# Designing a minibinder against a bacterial SMI1/KNR4 family protein

How does a helical binder grip a surface that mixes charge, grease and exposed backbone? This site on a bacterial SMI1/KNR4 family protein has all three. Acidic side chains lie beside leucines and aromatic loop residues, and any polar group that gives up water on binding needs a new partner.

The target sequence is: MFKLRSISPNFFDKCIERKVEIKRFDKLPKLDNTYLLFLTKYQEIEVIPDIFLFGYETALNENKYLECNYAEISRYFWNIGRTGQGDEWFLSKIDNIIFYYDHDAGEYTRAGFKTLEINFSQFIQLALLCQDLEHLLDEGRGLADDIKNIFVNSVNSISCNLFNAYPFKYF

The starting binder, 81 residues long, is: SEEEREEARLLALLKAFEFIEYARKAKEINDEEDAKIIDNFVYRFVKRLRKLLARPDATEEDVEELFEAWLENLKKEFGVD

Every structure and binding outcome here comes from computer prediction, with nothing measured. Each round changes the binder and compares it with the reference, the best design so far, which at first is the starting sequence. The binder meets the target through its second and third helices.

## Round 1: N73Y

What does a larger, aromatic side chain do on the third helix? N73Y leaves computed binding about level, and the reference stays. Asn73 hydrogen bonds to the backbone of target Leu137 and lies against Leu137 and Gly140. Tyrosine keeps the Leu137 packing, reaches Leu143 and bonds to the backbone of target Tyr170 instead, apparently an even trade.

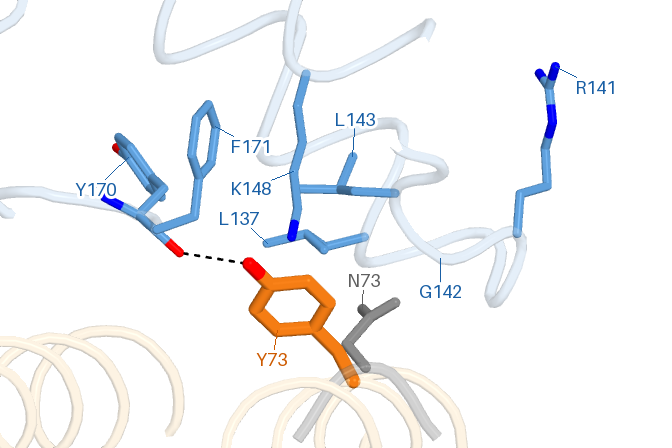
N73Y near target Leu137, Leu143 and Tyr170, with the old side chain gray, the new one orange and target residues blue. These views use one predicted model apiece and draw its polar contacts as dashes; the text counts only contacts that most of the models share.

## Round 2: N40Y

How about the same substitution on the second helix? With N40Y, computed binding drops steeply, so the reference stands. Asn40 hydrogen bonds to target Gln85 and the Lys169 backbone while resting on Phe168. The variant has no reliable placement on the target, perhaps because these surroundings cannot accommodate a ring in place of the compact amide.

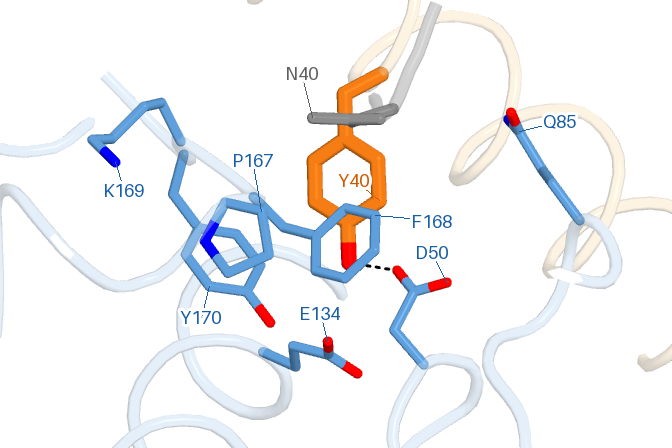
N40Y beside target Gln85, Phe168 and Lys169.

## Round 3: N40D, R48W, A69I and E77A

What happens when charge and bulk shift on both helices? N40D, R48W, A69I and E77A make a much poorer predicted binder, which is discarded. No dependable complex emerges. The changes remove the salt bridges from Arg48 to target Asp138 and from Glu77 to target Lys148, take away Asn40's hydrogen bond donor, and enlarge Ala69 beside target Asp138. Any of these could contribute.

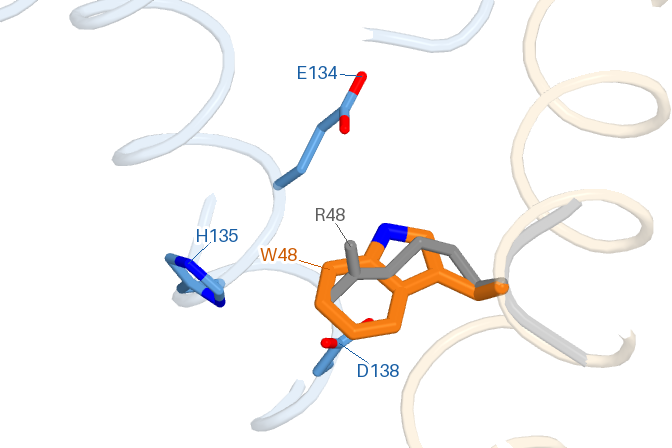
R48W near target Glu134 and Asp138, with the variant overlaid on the reference pose.

## Round 4: N40D, L66H, W70K and K76W

How does Asp40 fare in different company? N40D with L66H, W70K and K76W is expected to reduce affinity sharply, and none is kept. In the reference, Leu66 rests on target Asp138, Trp70 covers Leu137 and bonds to Asp138, and Lys76 only grazes the target. The variant's position is uncertain. Asp40 is a suspect, since it cannot donate a hydrogen bond as asparagine does, but it is never tested alone.

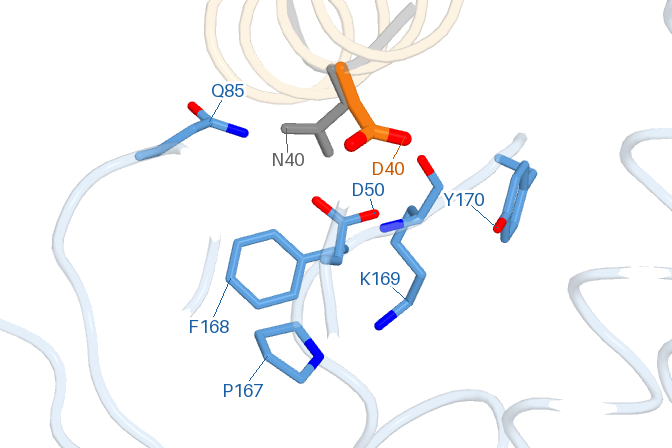
N40D near target Gln85 and Lys169, superimposed on the reference pose.

## Round 5: Y43H and N73Y

What if Tyr73 returns with a smaller ring at position 43? Y43H with N73Y is a better predicted binder and becomes the reference. Tyr73 repeats its earlier contacts. Tyr43 lay against target Pro49, Gly84 and Gln85 and bonded to the Pro49 backbone, whereas His43 packs only on Gln85. Since N73Y alone was neutral, histidine seems to matter, by itself or with Tyr73, though its reduced contact does not explain why.

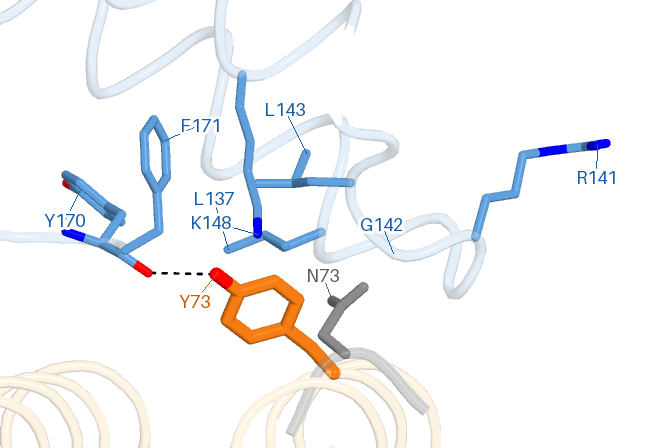
N73Y among target Leu137, Leu143 and Tyr170.

## Round 6: D39I

Does a residue at the rim matter? D39I sends computed binding far down and is set aside. Asp39 merely brushes target Gln85, yet the isoleucine variant finds no convincing docking position. Putting a greasy group at a polar edge may be costly, but the contacts offer little explanation.

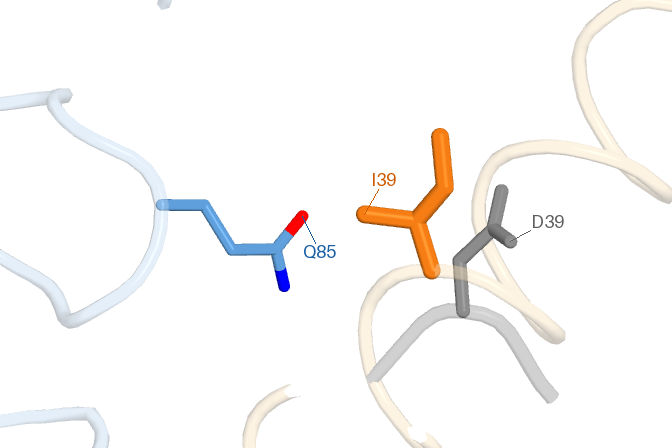
D39I next to target Gln85, with the variant placed on the reference pose.

## Round 7: R48K

Are two positive side chains interchangeable? R48K is expected to enhance affinity, and it joins the reference. In the previous reference, Arg48 forms salt bridges with target Glu134 and Asp138, and Lys48 keeps both. Lysine's smaller charged tip may fit between these acids more comfortably, although the unchanged partners cannot establish that.

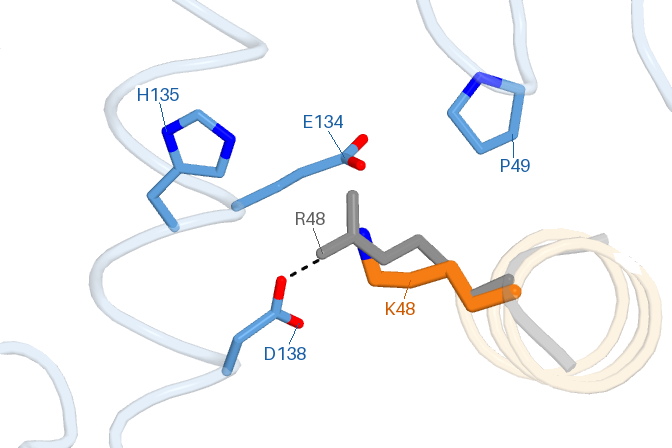
R48K facing target Glu134 and Asp138.

## Round 8: N40Y

How does Tyr40 behave in the updated binder? N40Y again gives a much poorer predicted binder, and Asn40 stays. Here the ring packs on target Asp50, Phe168 and Tyr170 and hydrogen bonds to Asp50. Binder Arg44 gains a salt bridge to target Glu134 but loses the one to Asp50, along with its bonds to the Phe168 and Lys169 backbone. In this orientation, tyrosine appears to displace a well-connected neighbor.

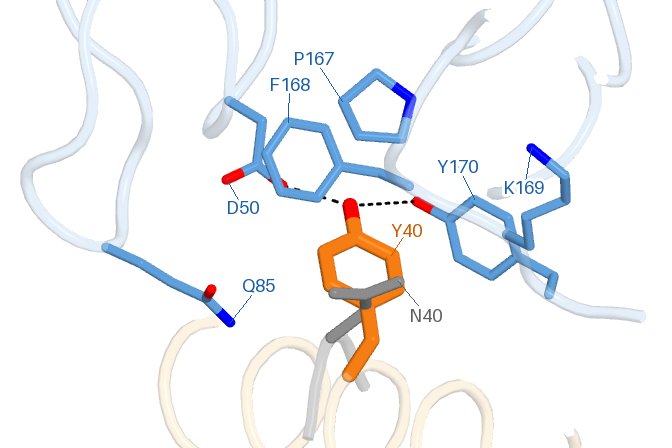
N40Y among target Asp50, Phe168 and Tyr170.

## Round 9: K48F

Can a ring stand in for a charge? Computed binding falls a long way with K48F, so lysine remains. The variant cannot be placed with confidence. Phenylalanine has no way to pair with target Glu134 and Asp138, and covering them with hydrocarbon would probably strip away water without compensation.

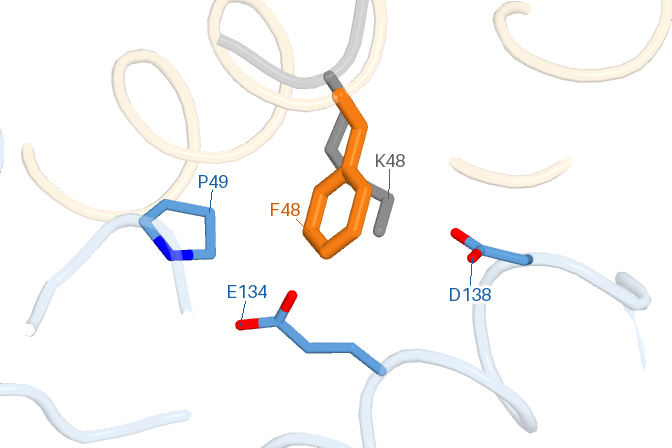
K48F near target Glu134 and Asp138, overlaid on the reference pose.

## Round 10: N40H, R44Q, K48R and W70N

What comes of exchanging several hydrogen bonding groups? N40H, R44Q, K48R and W70N together are expected to reduce affinity greatly, and the reference holds. No trustworthy complex forms. Glutamine cannot reproduce Arg44's salt bridge to target Asp50, asparagine offers less cover for Leu137 than Trp70, and Arg48 undoes a predicted gain. Asn40's bonds are also at stake, so blame cannot be assigned.

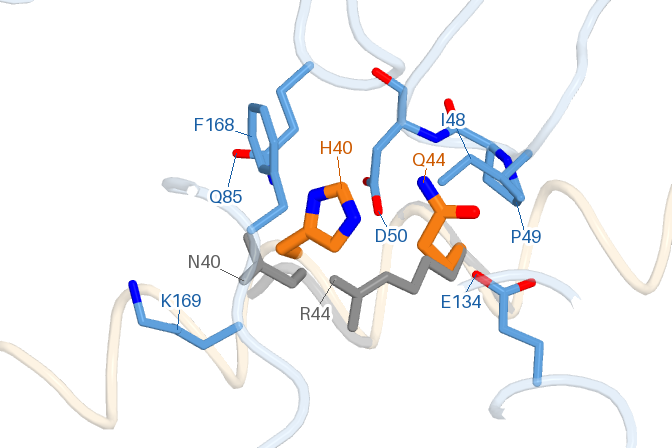
R44Q and N40H near target Asp50, Gln85, Phe168 and Lys169, superimposed on the reference pose.

## Round 11: N40V, F41S, A69G and E77L

What if polar residues turn greasy while greasy ones shrink? N40V, F41S, A69G and E77L yield a far poorer predicted binder with no settled pose, and all are dropped. Serine cannot match Phe41's packing on target Leu137 and Tyr170. Valine and leucine give up the polar links to target Gln85 and Lys148, and glycine may loosen the helix. Their separate costs are unknown.

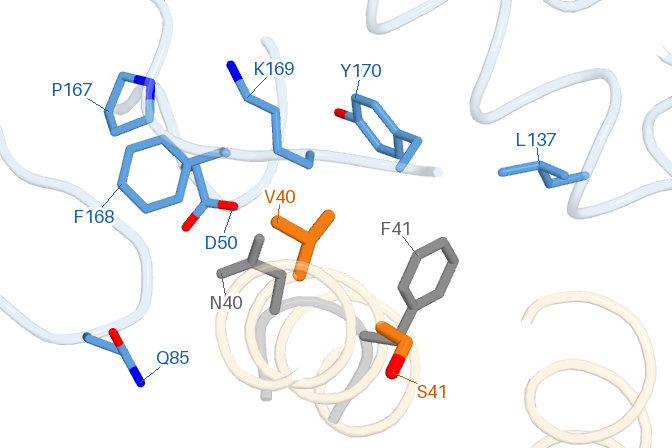
N40V and F41S near target Gln85, Leu137, Phe168 and Tyr170.

## Round 12: E32P

What does proline do in the second helix? E32P makes no real difference to computed binding and is not adopted. Neither side chain has lasting contact with the target. Proline often disrupts helices, but this position is near the helix's start, where it is usually easier to tolerate.

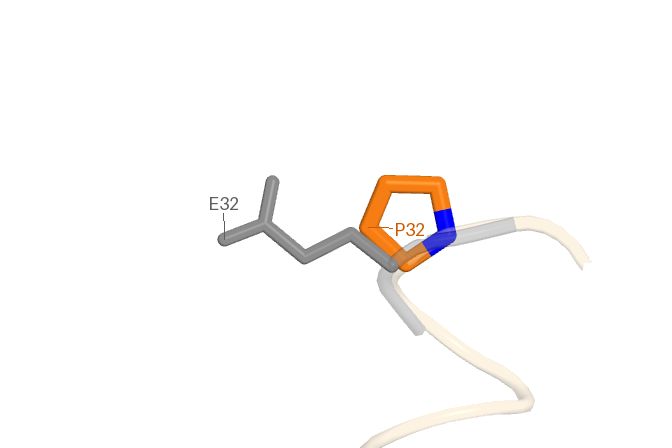
E32P, with no target residue close enough to draw.

## Round 13: I37D

Would an acid suit a position beside target Lys169? I37D is a poorer predicted binder, so isoleucine stays. Ile37 packs on target Lys169, Tyr170 and Phe171, while aspartate hardly reaches Lys169. Binder Asn40 loses its backbone bond and Phe41 loses contact with target Leu137. A new salt bridge from binder Lys36 to target Asp104 and extra packing on Asp138 apparently cannot repay the lost hydrophobic fit.

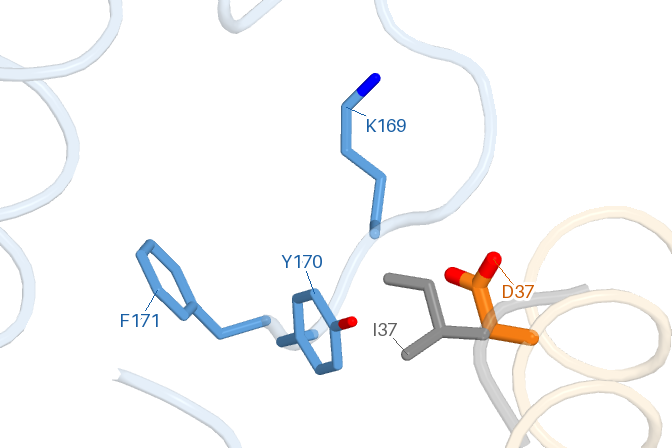
I37D beside target Lys169, Tyr170 and Phe171.

## Round 14: W70R

How does arginine compare with tryptophan beside the acidic helix? With W70R, expected affinity is essentially unchanged, and the reference keeps Trp70. Tryptophan packs on target Leu137 and hydrogen bonds to Asp138. Arginine retains that packing, forms salt bridges with Glu134 and Asp138, and bonds to the Glu134 backbone. Both offer a nonpolar body and a donor, which may explain the tie.

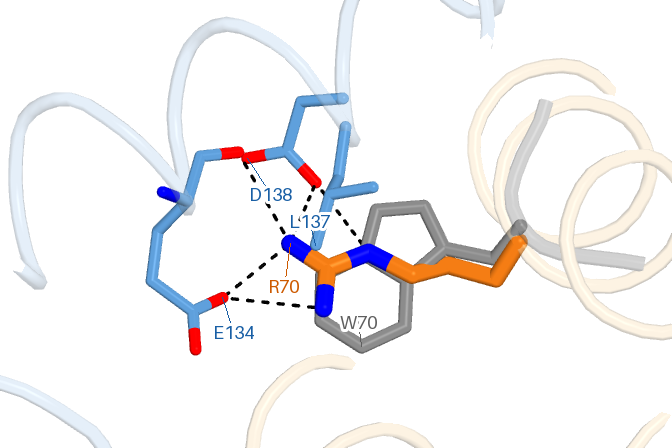
W70R against target Glu134, Leu137 and Asp138.

## Round 15: D34N, N40Y, K47R and R50E

What does Tyr40 do when other positions change with it? Computed binding goes up with D34N, N40Y, K47R and R50E, and all four enter the reference. Tyr40 now packs on target Gln85 and Phe168 and bonds to the Pro167 backbone, leaving binder Arg44's links intact. His43 shifts from target Gln85 to Pro49 and Gly84. Arg47 keeps lysine's contacts with target Glu46 and Pro49, while binder positions 34 and 50 make no steady contact.

No single change can claim the gain. Compared with round 8, however, the result suggests that Tyr40's value depends on its orientation and the surrounding sequence.

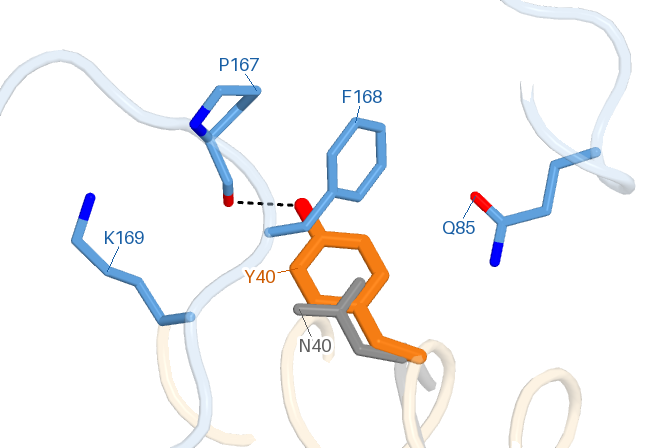
N40Y alongside target Gln85, Pro167 and Phe168.

## Round 16: R47I, L66E, A69L and E77R

What follows from rearranging the outer charges? R47I, L66E, A69L and E77R are expected to cut affinity severely and are not retained. The pose becomes unreliable. Isoleucine forfeits Arg47's salt bridge to target Glu46, Arg77 would face the like charge of target Lys148, and Glu66 and Leu69 bring negative charge and bulk near target Asp138. Each is a plausible cause, but none is isolated.

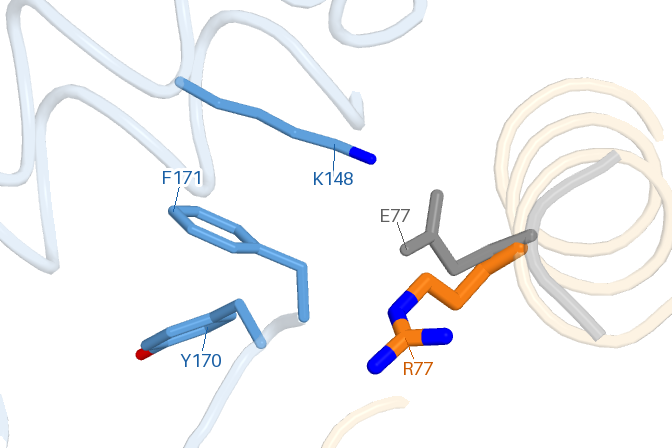
E77R near target Lys148, with the variant laid over the reference pose.

## Round 17: A35Q

What about a position that stays clear of the target? A35Q is a much poorer predicted binder, and alanine is kept. Gln35 makes no steady contact either, but Tyr40 loses its bond to the target Pro167 backbone, and His43 slips from target Pro49 back toward Gln85. The effect seems indirect, perhaps through the seating of the second helix.

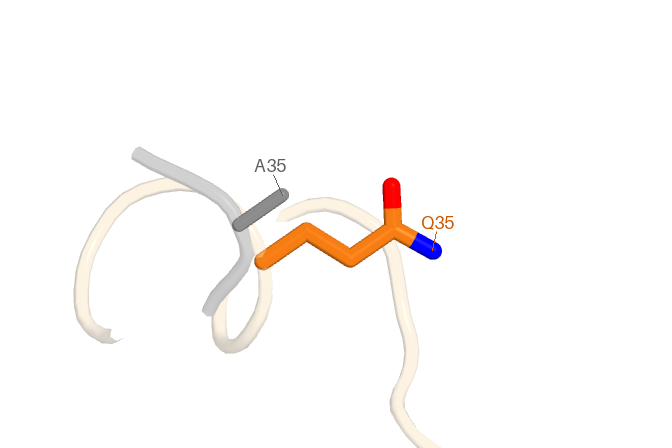
A35Q, with no target residue near enough to show.

## Round 18: F41Y, R47V, K48E and Y73L

What happens when rings and positive charges change together? F41Y, R47V, K48E and Y73L lower computed binding drastically, leaving the reference in place. No credible pose remains. Glu48 would confront target Glu134 and Asp138, and Val47 cannot pair with target Glu46. Leu73 gives up the bond to the target Tyr170 backbone, while Tyr41 adds a hydroxyl to a greasy contact. The charge reversal is a natural suspect, though unproven.

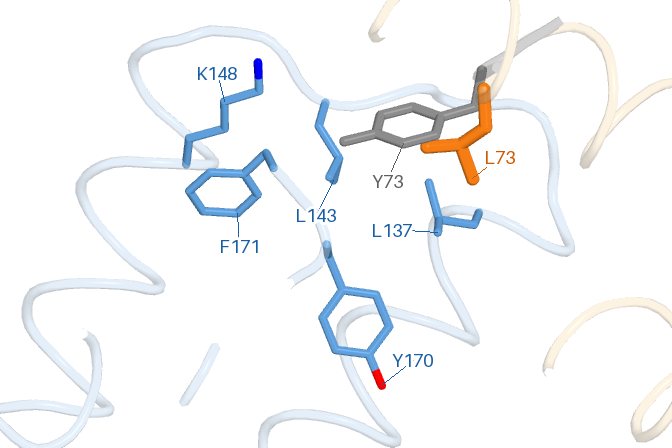
Y73L near target Leu137, Leu143 and Tyr170, overlaid on the reference pose.

## The final design

The best design is the one from round 15, carrying D34N, N40Y, Y43H, K47R, R48K, R50E and N73Y. It is a far better predicted binder than the start, and its interface is modelled with confidence.

Its sequence is: SEEEREEARLLALLKAFEFIEYARKAKEINDEENAKIIDYFVHRFVRKLEKLLARPDATEEDVEELFEAWLEYLKKEFGVD

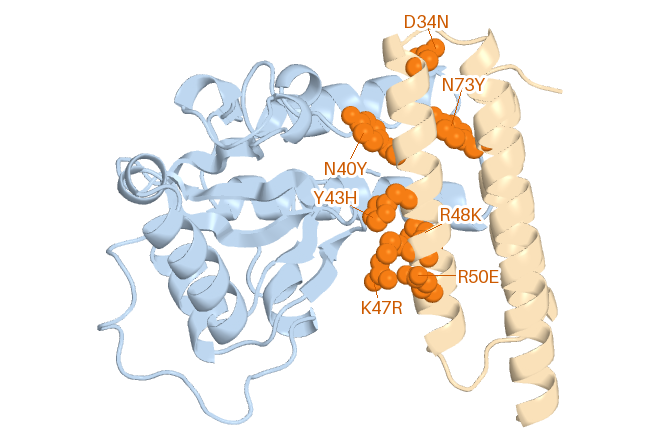
The final complex, with the target pale blue, the binder pale orange and side chains that differ from the start as orange spheres.

## What this target wants

The predictions favor positive binder side chains facing the target's acids: Arg44 at Asp50, Arg47 and Lys51 at Glu46, and lysine in preference to arginine at position 48, between Glu134 and Asp138. Binder Glu77 supplies the opposite pairing with target Lys148.

They also favor nonpolar cover from binder Ile37, Phe41 and Tyr73 across target Leu137, Leu143 and Tyr170, with either tryptophan or arginine at position 70. Exposed target backbone is met by donors on binder Tyr40, His43, Arg44 and Tyr73. Position 40 depends on context: asparagine serves in the earlier designs, and tyrosine is favored only with its round 15 companions, where it leaves Arg44 undisturbed.

The models argue against an acid at binder position 37, a greasy ring at 48, and combinations that strip several salt bridges or packing contacts at once. Even binder Ala35 and Asp39 deserve caution, since replacing either greatly lowers computed binding despite little or no direct contact.